Client: My target is a bacterial DUF433 domain-containing protein: MLFTRQCAVRESEVESMAQRTVLRLGQHVVSDPEICGGSPTVAGTRVPVRVISGWWKAGMTLDEIMDGYPHLKPEQVTAALTYYFENREEIEREIEANSEAQWRRLTPVVEVVA

The starting antibody Fv is: VH: QVQLQESGPGLVKPSETLSLTCTVSGGSINSDYLEWGWIRQPPGKGLEWIGSIFGNGATYYNPSLKSRVTISVDTSKNQFSLKMNSMTAADTAVYYCARIMYAIGPDDTPSYRHIFYYWGQGTLVTVSS VL: QSALTQPPSVSGAPGQRVAISCTGSSANIGAGNYVHWYQQLPRTAPKLLIYGSTNRRSGVPDRFSGSQSGTSASLVITGLQPEDEADYFCQSYDSSLKAAVFGTGTKVTVL

The predicted pose of the binder on its target:
Amino acid sequence: MLFTRQCAVRESEVESMAQRTVLRLGQHVVSDPEICGGSPTVAGTRVPVRVISGWWKAGMTLDEIMDGYPHLKPEQVTAALTYYFENREEIEREIEANSEAQWRRLTPVVEVVA
Amino acid sequence: QVQLQESGPGLVKPSETLSLTCTVSGGSINSDYLEWGWIRQPPGKGLEWIGSIFGNGATYYNPSLKSRVTISVDTSKNQFSLKMNSMTAADTAVYYCARIMYAIGPDDTPSYRHIFYYWGQGTLVTVSS
Amino acid sequence: QSALTQPPSVSGAPGQRVAISCTGSSANIGAGNYVHWYQQLPRTAPKLLIYGSTNRRSGVPDRFSGSQSGTSASLVITGLQPEDEADYFCQSYDSSLKAAVFGTGTKVTVL
């Protein structure tokens, strides 16, 4: 579930597939058919826009979202949120369709970690 | 921005039940993504995690306290609560509520866990006859 | 009762460097569990400084840094300022106790 449920591409194979079609959907936002089934993601990462949007909907501030993704830059997070605001219906459908899978992947664990 | 505030009695008699409530503002407790916790600190001493609850009601407790602790959520009031039975003088402490988070590590998994990100101001609970 | 052990106190003059150790065991830090650090000013709640052993919370000055090796972790404060005088706690997860565990605490005194 972790890497494969929405981003099921082995990285060595991704490097050899340079000719696949990656769609640029906005600044820092892409659709790569090999990552998360083509769902919008932050370019160069496996982080879906729907996940960042979910945190924002839960009431997280930009700083808090940044602390949840220490490898992302502010412009990447704000670009994901911009795409969400411009495409709410699309991203809301993705959030709903992935809600249980997201819960299982994000809850570390059932016992304050197992 | 999220803020947390503890409320409840400051004095509890030995053998009775402590009941505390944490009110969350600036964000919704009804999110499956968020974990909420209780921590206590005896005066002049260190911190002890008591337990946690997710917005969907799943609970996790410190095994050393599990037999006498219940944590619950009331989404209509945007609150979560702690009940601790059989209080003794050793339970005298400042009690904090907190929001617990995870962060995505370098392997692109939620490997940074149990991060007590936001804390309430704390409420002193004294157990005395 | 397996807590993370910290020195009771450390001190330094303004501008100096202090380091706070956090010694754990194979059940917590040594199991690969990350370390978080909290600052507690007098009569206030703890405040997260460092998470995942090395990441600063947004808004925390660069003079705070963390590291982890083996069964131990360290918080370093460089350029010590008067406002850094506080108690500091490390925290991890203990796989044997199945609980989040906090260190014994270190009081930093600015001379």

Where does it sit?

Consultant: Every structure and binding effect here is a computer prediction, with nothing measured. Numbering runs sequentially along each chain. The heavy chain covers a hydrophobic patch formed by target Trp55, Trp103 and Leu106. Both chains meet an acidic helical stretch at target Asp63, Glu64 and Asp67, which leads through Gly68 into a loop bearing Tyr69, Pro70 and His71.

Client: Light-chain Asn55, in CDR-L2, rests against target Pro70. What does N55Y do?

Consultant: It comes out ahead in the prediction and becomes the reference, the design that further edits build on. Tyrosine keeps the Pro70 contact and hydrogen-bonds to target His71, which heavy-chain Pro106 now also touches. The longer side chain probably helps by covering more of this loop.

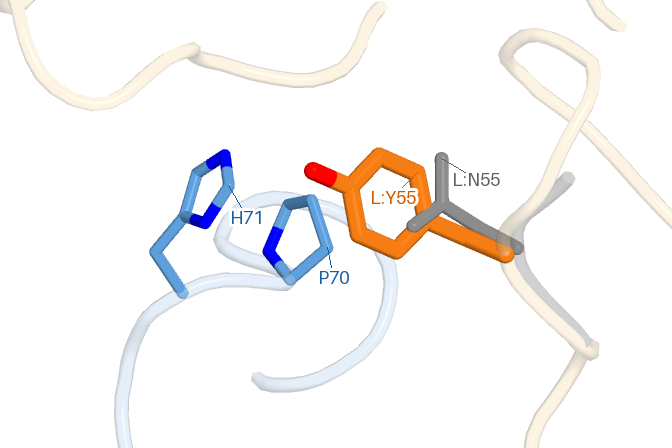
Light-chain N55Y beside target Pro70 and His71, with the old side chain gray, the new one orange and target residues blue. These views use one predicted model apiece and draw its polar contacts as dashes; a bond that most other predictions lack is treated as absent in the text.

Client: What about heavy-chain Y33F+I104G+P106D with light-chain Y55N? Heavy-chain Tyr33 touches target Trp55 and Gln102, Ile104 meets Gly68 and Tyr69, and Pro106 meets His71. Light-chain Tyr55 spans Pro70 and His71.

Consultant: Computed binding goes down sharply. No reliable bound arrangement emerges, so contacts cannot explain the loss, and none of the four edits can be singled out.

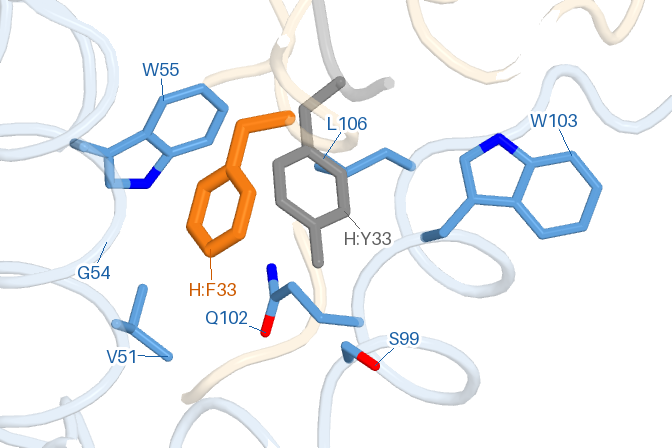
Heavy-chain Y33F near target Trp55, Gln102, Trp103 and Leu106.

Client: Heavy-chain Tyr117, in CDR-H3, lies against target Glu64 and Asp67 and hydrogen-bonds to the latter. How does Y117N fare?

Consultant: It is predicted to weaken binding. Asparagine makes no lasting target contact, and other contacts shift. Although polar, it is probably too short to reach the acidic helix.

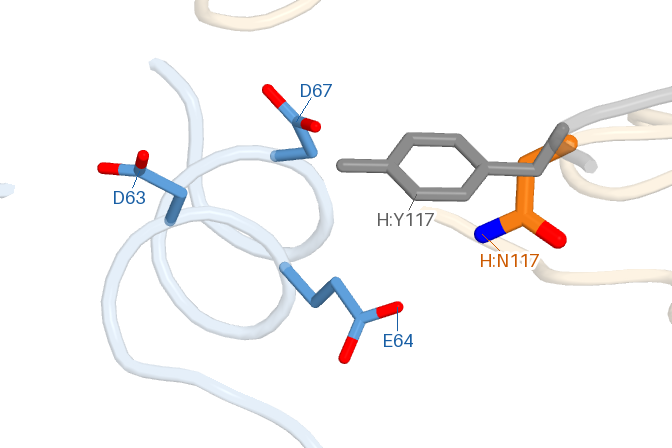
Heavy-chain Y117N with target Asp63, Glu64 and Asp67.

Client: And heavy-chain L34N with light-chain R57K? Leu34, in CDR-H1, grazes target Trp55 and Met60, while Arg57 only brushes target Asp67.

Consultant: Computed binding is about level, so the reference stays. Asn34 skims target Ala58, and Lys57 remains at the fringe of Asp67. Swapping one marginal contact for another seems to matter little.

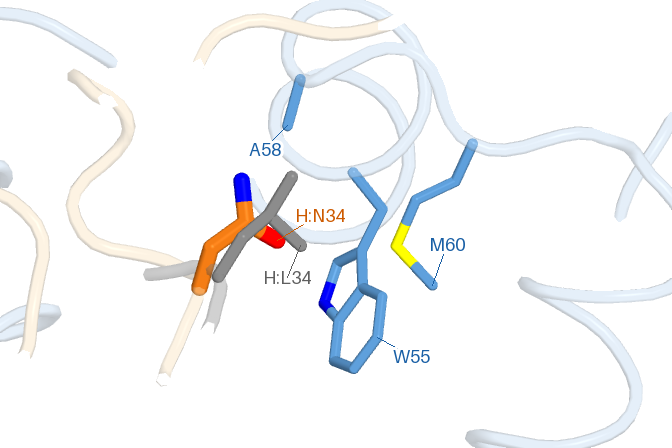
Heavy-chain L34N with target Trp55, Ala58 and Met60.

Client: Heavy-chain Ile104 touches target Tyr69 and shares a backbone hydrogen bond with Gly68. Light-chain Tyr93 touches target Val113. What happens with heavy-chain I104F and light-chain Y93F?

Consultant: The pair is predicted to strengthen binding, and both edits enter the reference. Phe104 keeps the backbone bond and contacts target Trp55, Tyr69, Arg105 and Leu106, while Phe93 has no stable partner. Heavy-chain Pro106 also gains a backbone hydrogen bond to target Arg46. A ring bridging the hydrophobic patch and Tyr69 is a plausible cause, though the trial does not separate the edits.

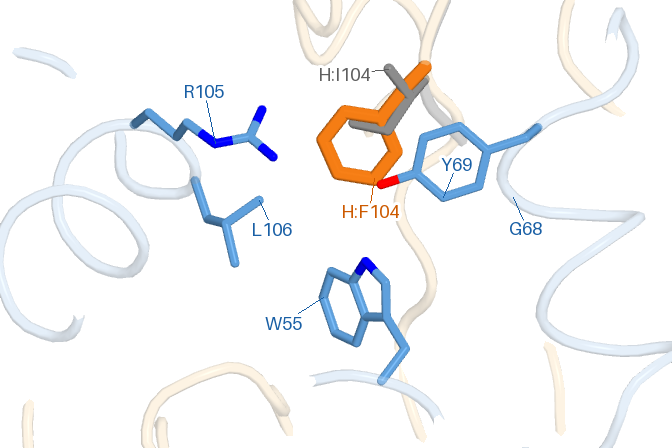
Heavy-chain I104F among target Trp55, Gly68, Tyr69, Arg105 and Leu106.

Client: Heavy-chain Thr109, in CDR-H3, hardly reaches target Arg105. What does T109W change?

Consultant: Predicted binding is essentially unchanged, and the edit is not kept. Tryptophan reaches target Phe3, but that contact appears too peripheral to add much.

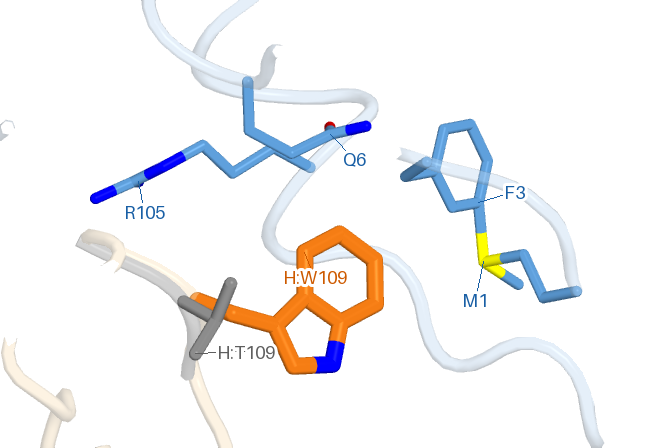
Heavy-chain T109W with target Met1, Phe3, Gln6 and Arg105.

Client: Heavy-chain Tyr33, in CDR-H1, now lies against target Gly54, Trp55 and Gln102. What about Y33T?

Consultant: The prediction is roughly a tie, leaving the reference in place. Threonine touches target Trp55 and Leu106, which suggests this position can manage without an aromatic ring.

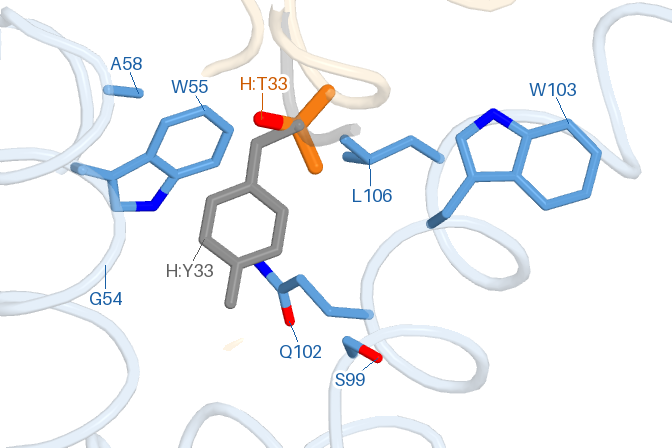
Heavy-chain Y33T near target Gly54, Trp55, Gln102 and Leu106.

Client: And heavy-chain Y33L, replacing that tyrosine with those same contacts?

Consultant: Computed binding goes up, and Leu33 joins the reference. It touches target Trp55, Gln102 and Leu106. Leucine may fit this hydrophobic patch more comfortably than tyrosine while offering more nonpolar surface than threonine.

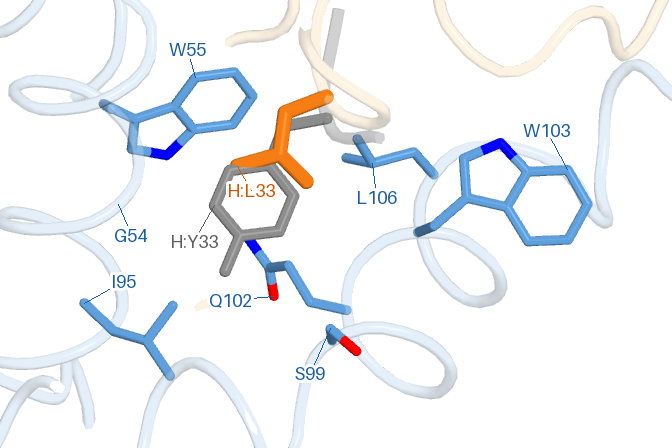
Heavy-chain Y33L near target Gly54, Trp55, Gln102 and Leu106.

Client: In this reference, heavy-chain Leu34 touches target Ala58, and light-chain Tyr55 touches target Pro70. How does heavy-chain L34M fare with light-chain Y55K?

Consultant: They come out behind in the prediction. Met34 spreads across target Trp55, Ala58 and Met60, and Lys55 still meets Pro70, so the contacts offer no clear explanation. Losing the ring or ordering two flexible side chains might carry a cost.

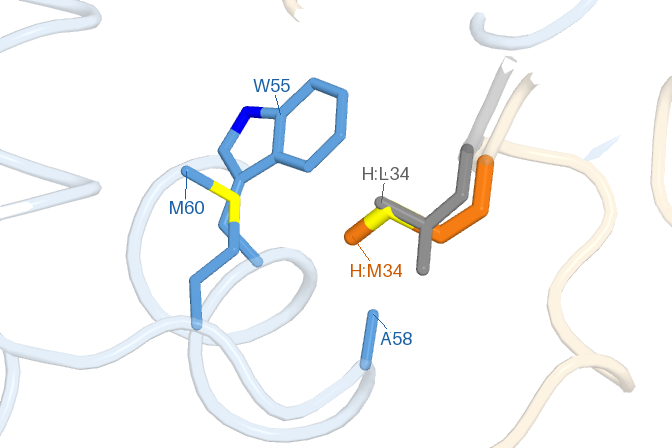
Heavy-chain L34M with target Trp55, Ala58 and Met60.

Client: What about heavy-chain L34V+P110W? Leu34 sits against target Ala58, and Pro110, in CDR-H3, grazes target Arg105.

Consultant: This is predicted to weaken binding greatly. Val34 scarcely reaches Ala58, and Trp110 still only brushes Arg105. Heavy-chain Asp108 loses target Val47, and heavy-chain Arg113 loses a hydrogen bond to the target Leu106 backbone. Replacing proline may disturb CDR-H3, but the shorter valine could share the blame.

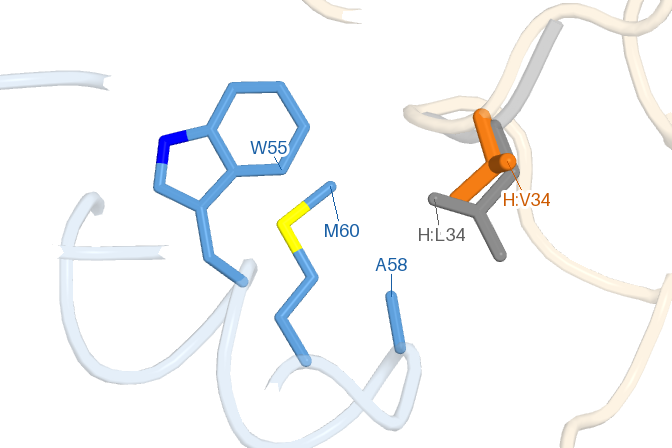
Heavy-chain L34V with target Trp55, Ala58 and Met60.

Client: The heavy chain has its own Ala58, in CDR-H2, against target Trp103. What does A58I do?

Consultant: Computed binding holds about steady, so alanine stays. Isoleucine meets the same tryptophan, and its extra bulk apparently adds little.

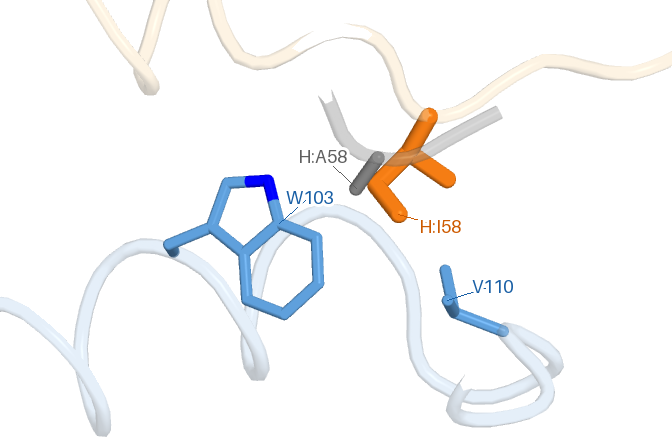
Heavy-chain A58I with target Trp103 and Val110.

Client: Heavy-chain Tyr118, in CDR-H3, leans on target Glu64 and hydrogen-bonds to it. How does Y118Q compare?

Consultant: It falls behind in the prediction. Glutamine makes only glancing contact with Glu64, and heavy-chain Phe54 and Tyr60 lose target Thr107. The missing ring and hydrogen bond probably matter in this setting.

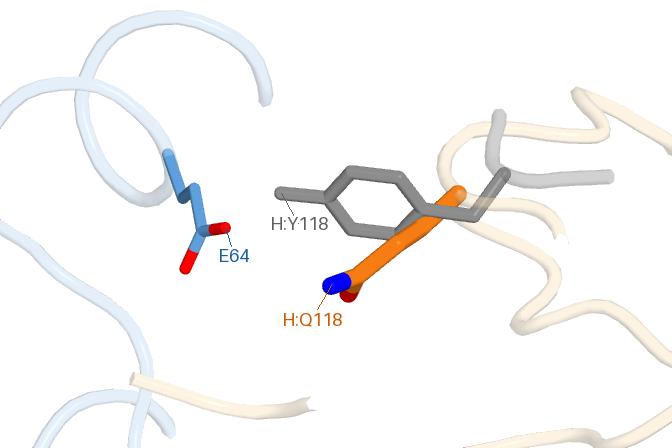
Heavy-chain Y118Q with target Glu64.

Client: What of heavy-chain G105K with light-chain S58P? Gly105 skims target Val47 and His71. Ser58 touches target Asp63 and hydrogen-bonds to Asp67 through both backbone and side chain.

Consultant: Computed binding goes down. Lys105 finds no steady partner, and Pro58 touches Asp67 without either bond. Proline lacks both a hydroxyl and a backbone NH, which could explain the loss, though replacing the CDR-H3 glycine may contribute.

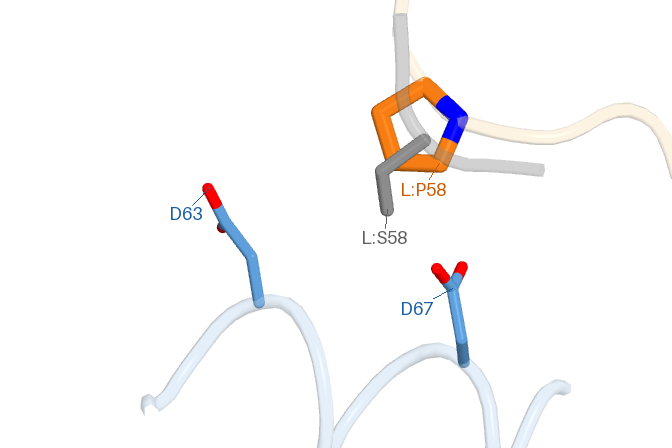
Light-chain S58P with target Asp63 and Asp67.

Client: Heavy-chain Ala103, in CDR-H3, sits against target Gly68. What happens with A103S?

Consultant: The edit is predicted to weaken binding. Serine keeps the contact and adds a hydrogen bond to the Gly68 backbone, so contacts alone do not account for it. Stripping water from the hydroxyl may cost more than the bond returns.

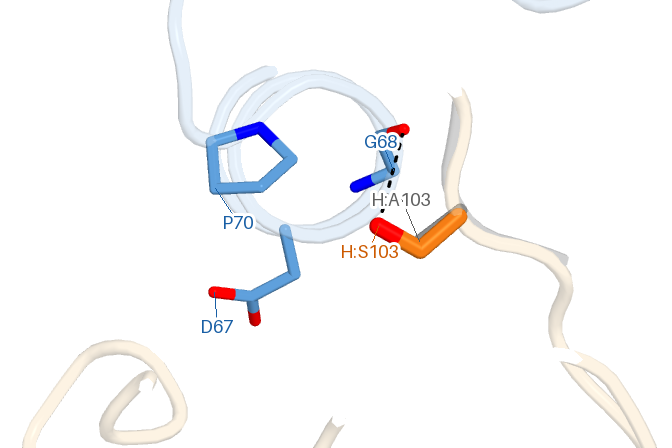
Heavy-chain A103S with target Asp67, Gly68 and Pro70.

Client: Heavy-chain Tyr61, in CDR-H2, just brushes target Val112. And Y61W?

Consultant: It makes no appreciable difference to predicted binding and is not kept. Tryptophan touches target Val113, near the chain's end and outside the main site, where there is probably little to gain.

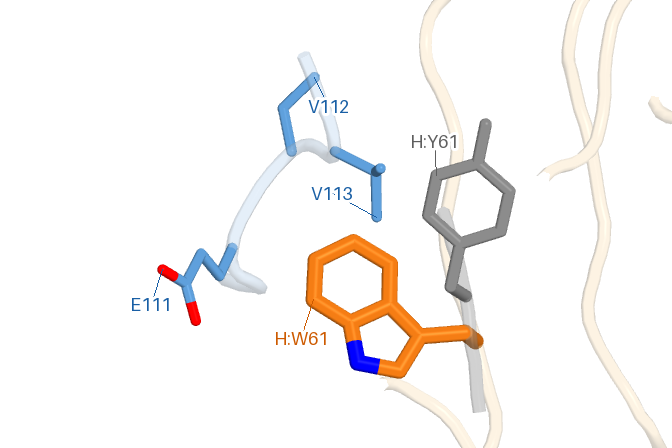
Heavy-chain Y61W with target Glu111, Val112 and Val113.

Client: How about heavy-chain Y117F? Tyr117 still contacts target Glu64 and Asp67, with its hydrogen bond to Asp67.

Consultant: It comes out far behind in the prediction. The ring still touches Asp67, but the hydrogen bond and Glu64 contact disappear. Heavy-chain Met101 also loses Asp67, and light-chain Ser58 no longer rests on target Asp63. Together with Y117N, this suggests the site needs a hydroxyl held at tyrosine's reach.

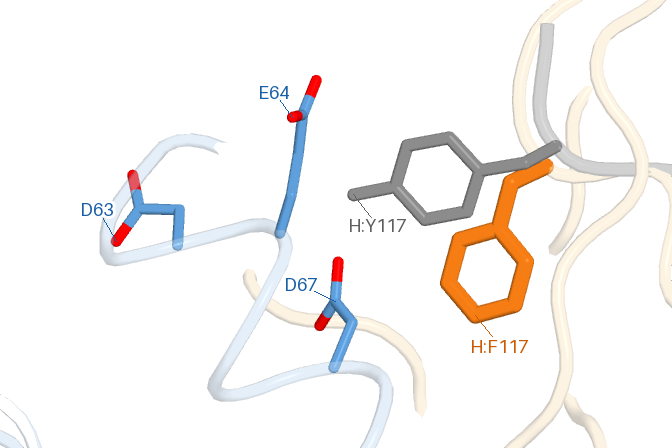
Heavy-chain Y117F with target Asp63, Glu64 and Asp67.

Client: What does heavy-chain L34F+A58I+S111R+Y118Q do? Leu34 touches target Ala58, heavy-chain Ala58 touches target Trp103, Ser111 has no steady partner, and Tyr118 hydrogen-bonds to target Glu64.

Consultant: Computed binding goes up, and all four edits enter the reference. Phe34 lies against target Trp55 and Met60, Ile58 meets target Thr107, and neither Arg111 nor Gln118 holds a target contact. Aromatic packing by Phe34 is a possible reason, but no trial isolates it. Alone, A58I is about neutral and Y118Q unfavorable, so the gain does not show that each edit helps.

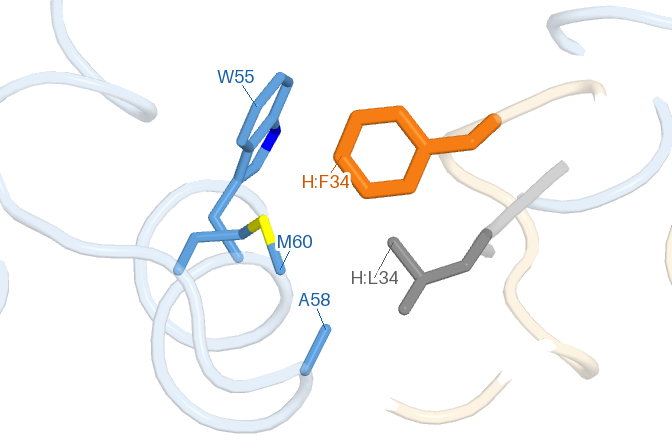
Heavy-chain L34F with target Trp55, Ala58 and Met60.

Client: Which design is best overall?

Consultant: That reference, which comes out far ahead of the start in the prediction and has a confidently modelled interface. It carries heavy-chain Y33L+L34F+A58I+I104F+S111R+Y118Q and light-chain N55Y+Y93F.

Its sequence is: VH: QVQLQESGPGLVKPSETLSLTCTVSGGSINSDLFEWGWIRQPPGKGLEWIGSIFGNGITYYNPSLKSRVTISVDTSKNQFSLKMNSMTAADTAVYYCARIMYAFGPDDTPRYRHIFYQWGQGTLVTVSS VL: QSALTQPPSVSGAPGQRVAISCTGSSANIGAGNYVHWYQQLPRTAPKLLIYGSTYRRSGVPDRFSGSQSGTSASLVITGLQPEDEADYFCQSFDSSLKAAVFGTGTKVTVL

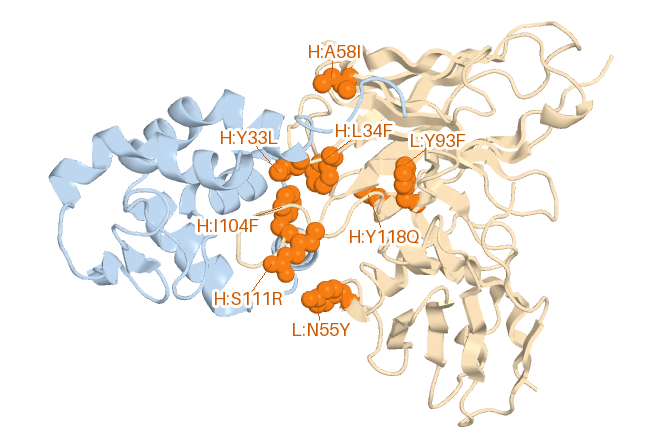
The whole final complex, with the target pale blue, the binder pale orange and side chains that differ from the start as orange spheres.

Client: So what does this target want from a binder?

Consultant: The predictions favor nonpolar side chains around target Trp55: leucine at heavy-chain 33 and phenylalanine at heavy-chain 34 and 104, though both phenylalanines are supported only in combination with other edits. Heavy-chain Phe54 covers target Trp103 and Leu106, while CDR-H3 makes backbone hydrogen bonds to target Gly68 and Arg46.

Along the acidic helix, they favor precisely placed polar groups: heavy-chain Tyr117 and light-chain Ser58 hydrogen-bonding to target Asp67, with heavy-chain Arg99 forming a salt bridge to target Glu64. Beside target Pro70, they favor tyrosine at light-chain 55.

They argue against removing the hydroxyl of heavy-chain Tyr117 or adding one at heavy-chain Ala103. Less certainly, because the edits come in groups, they discourage proline at light-chain 58 and replacing heavy-chain Gly105, Pro106 or Pro110. Extra bulk at the rim, as with tryptophan at heavy-chain 61 or 109, brings no clear predicted gain.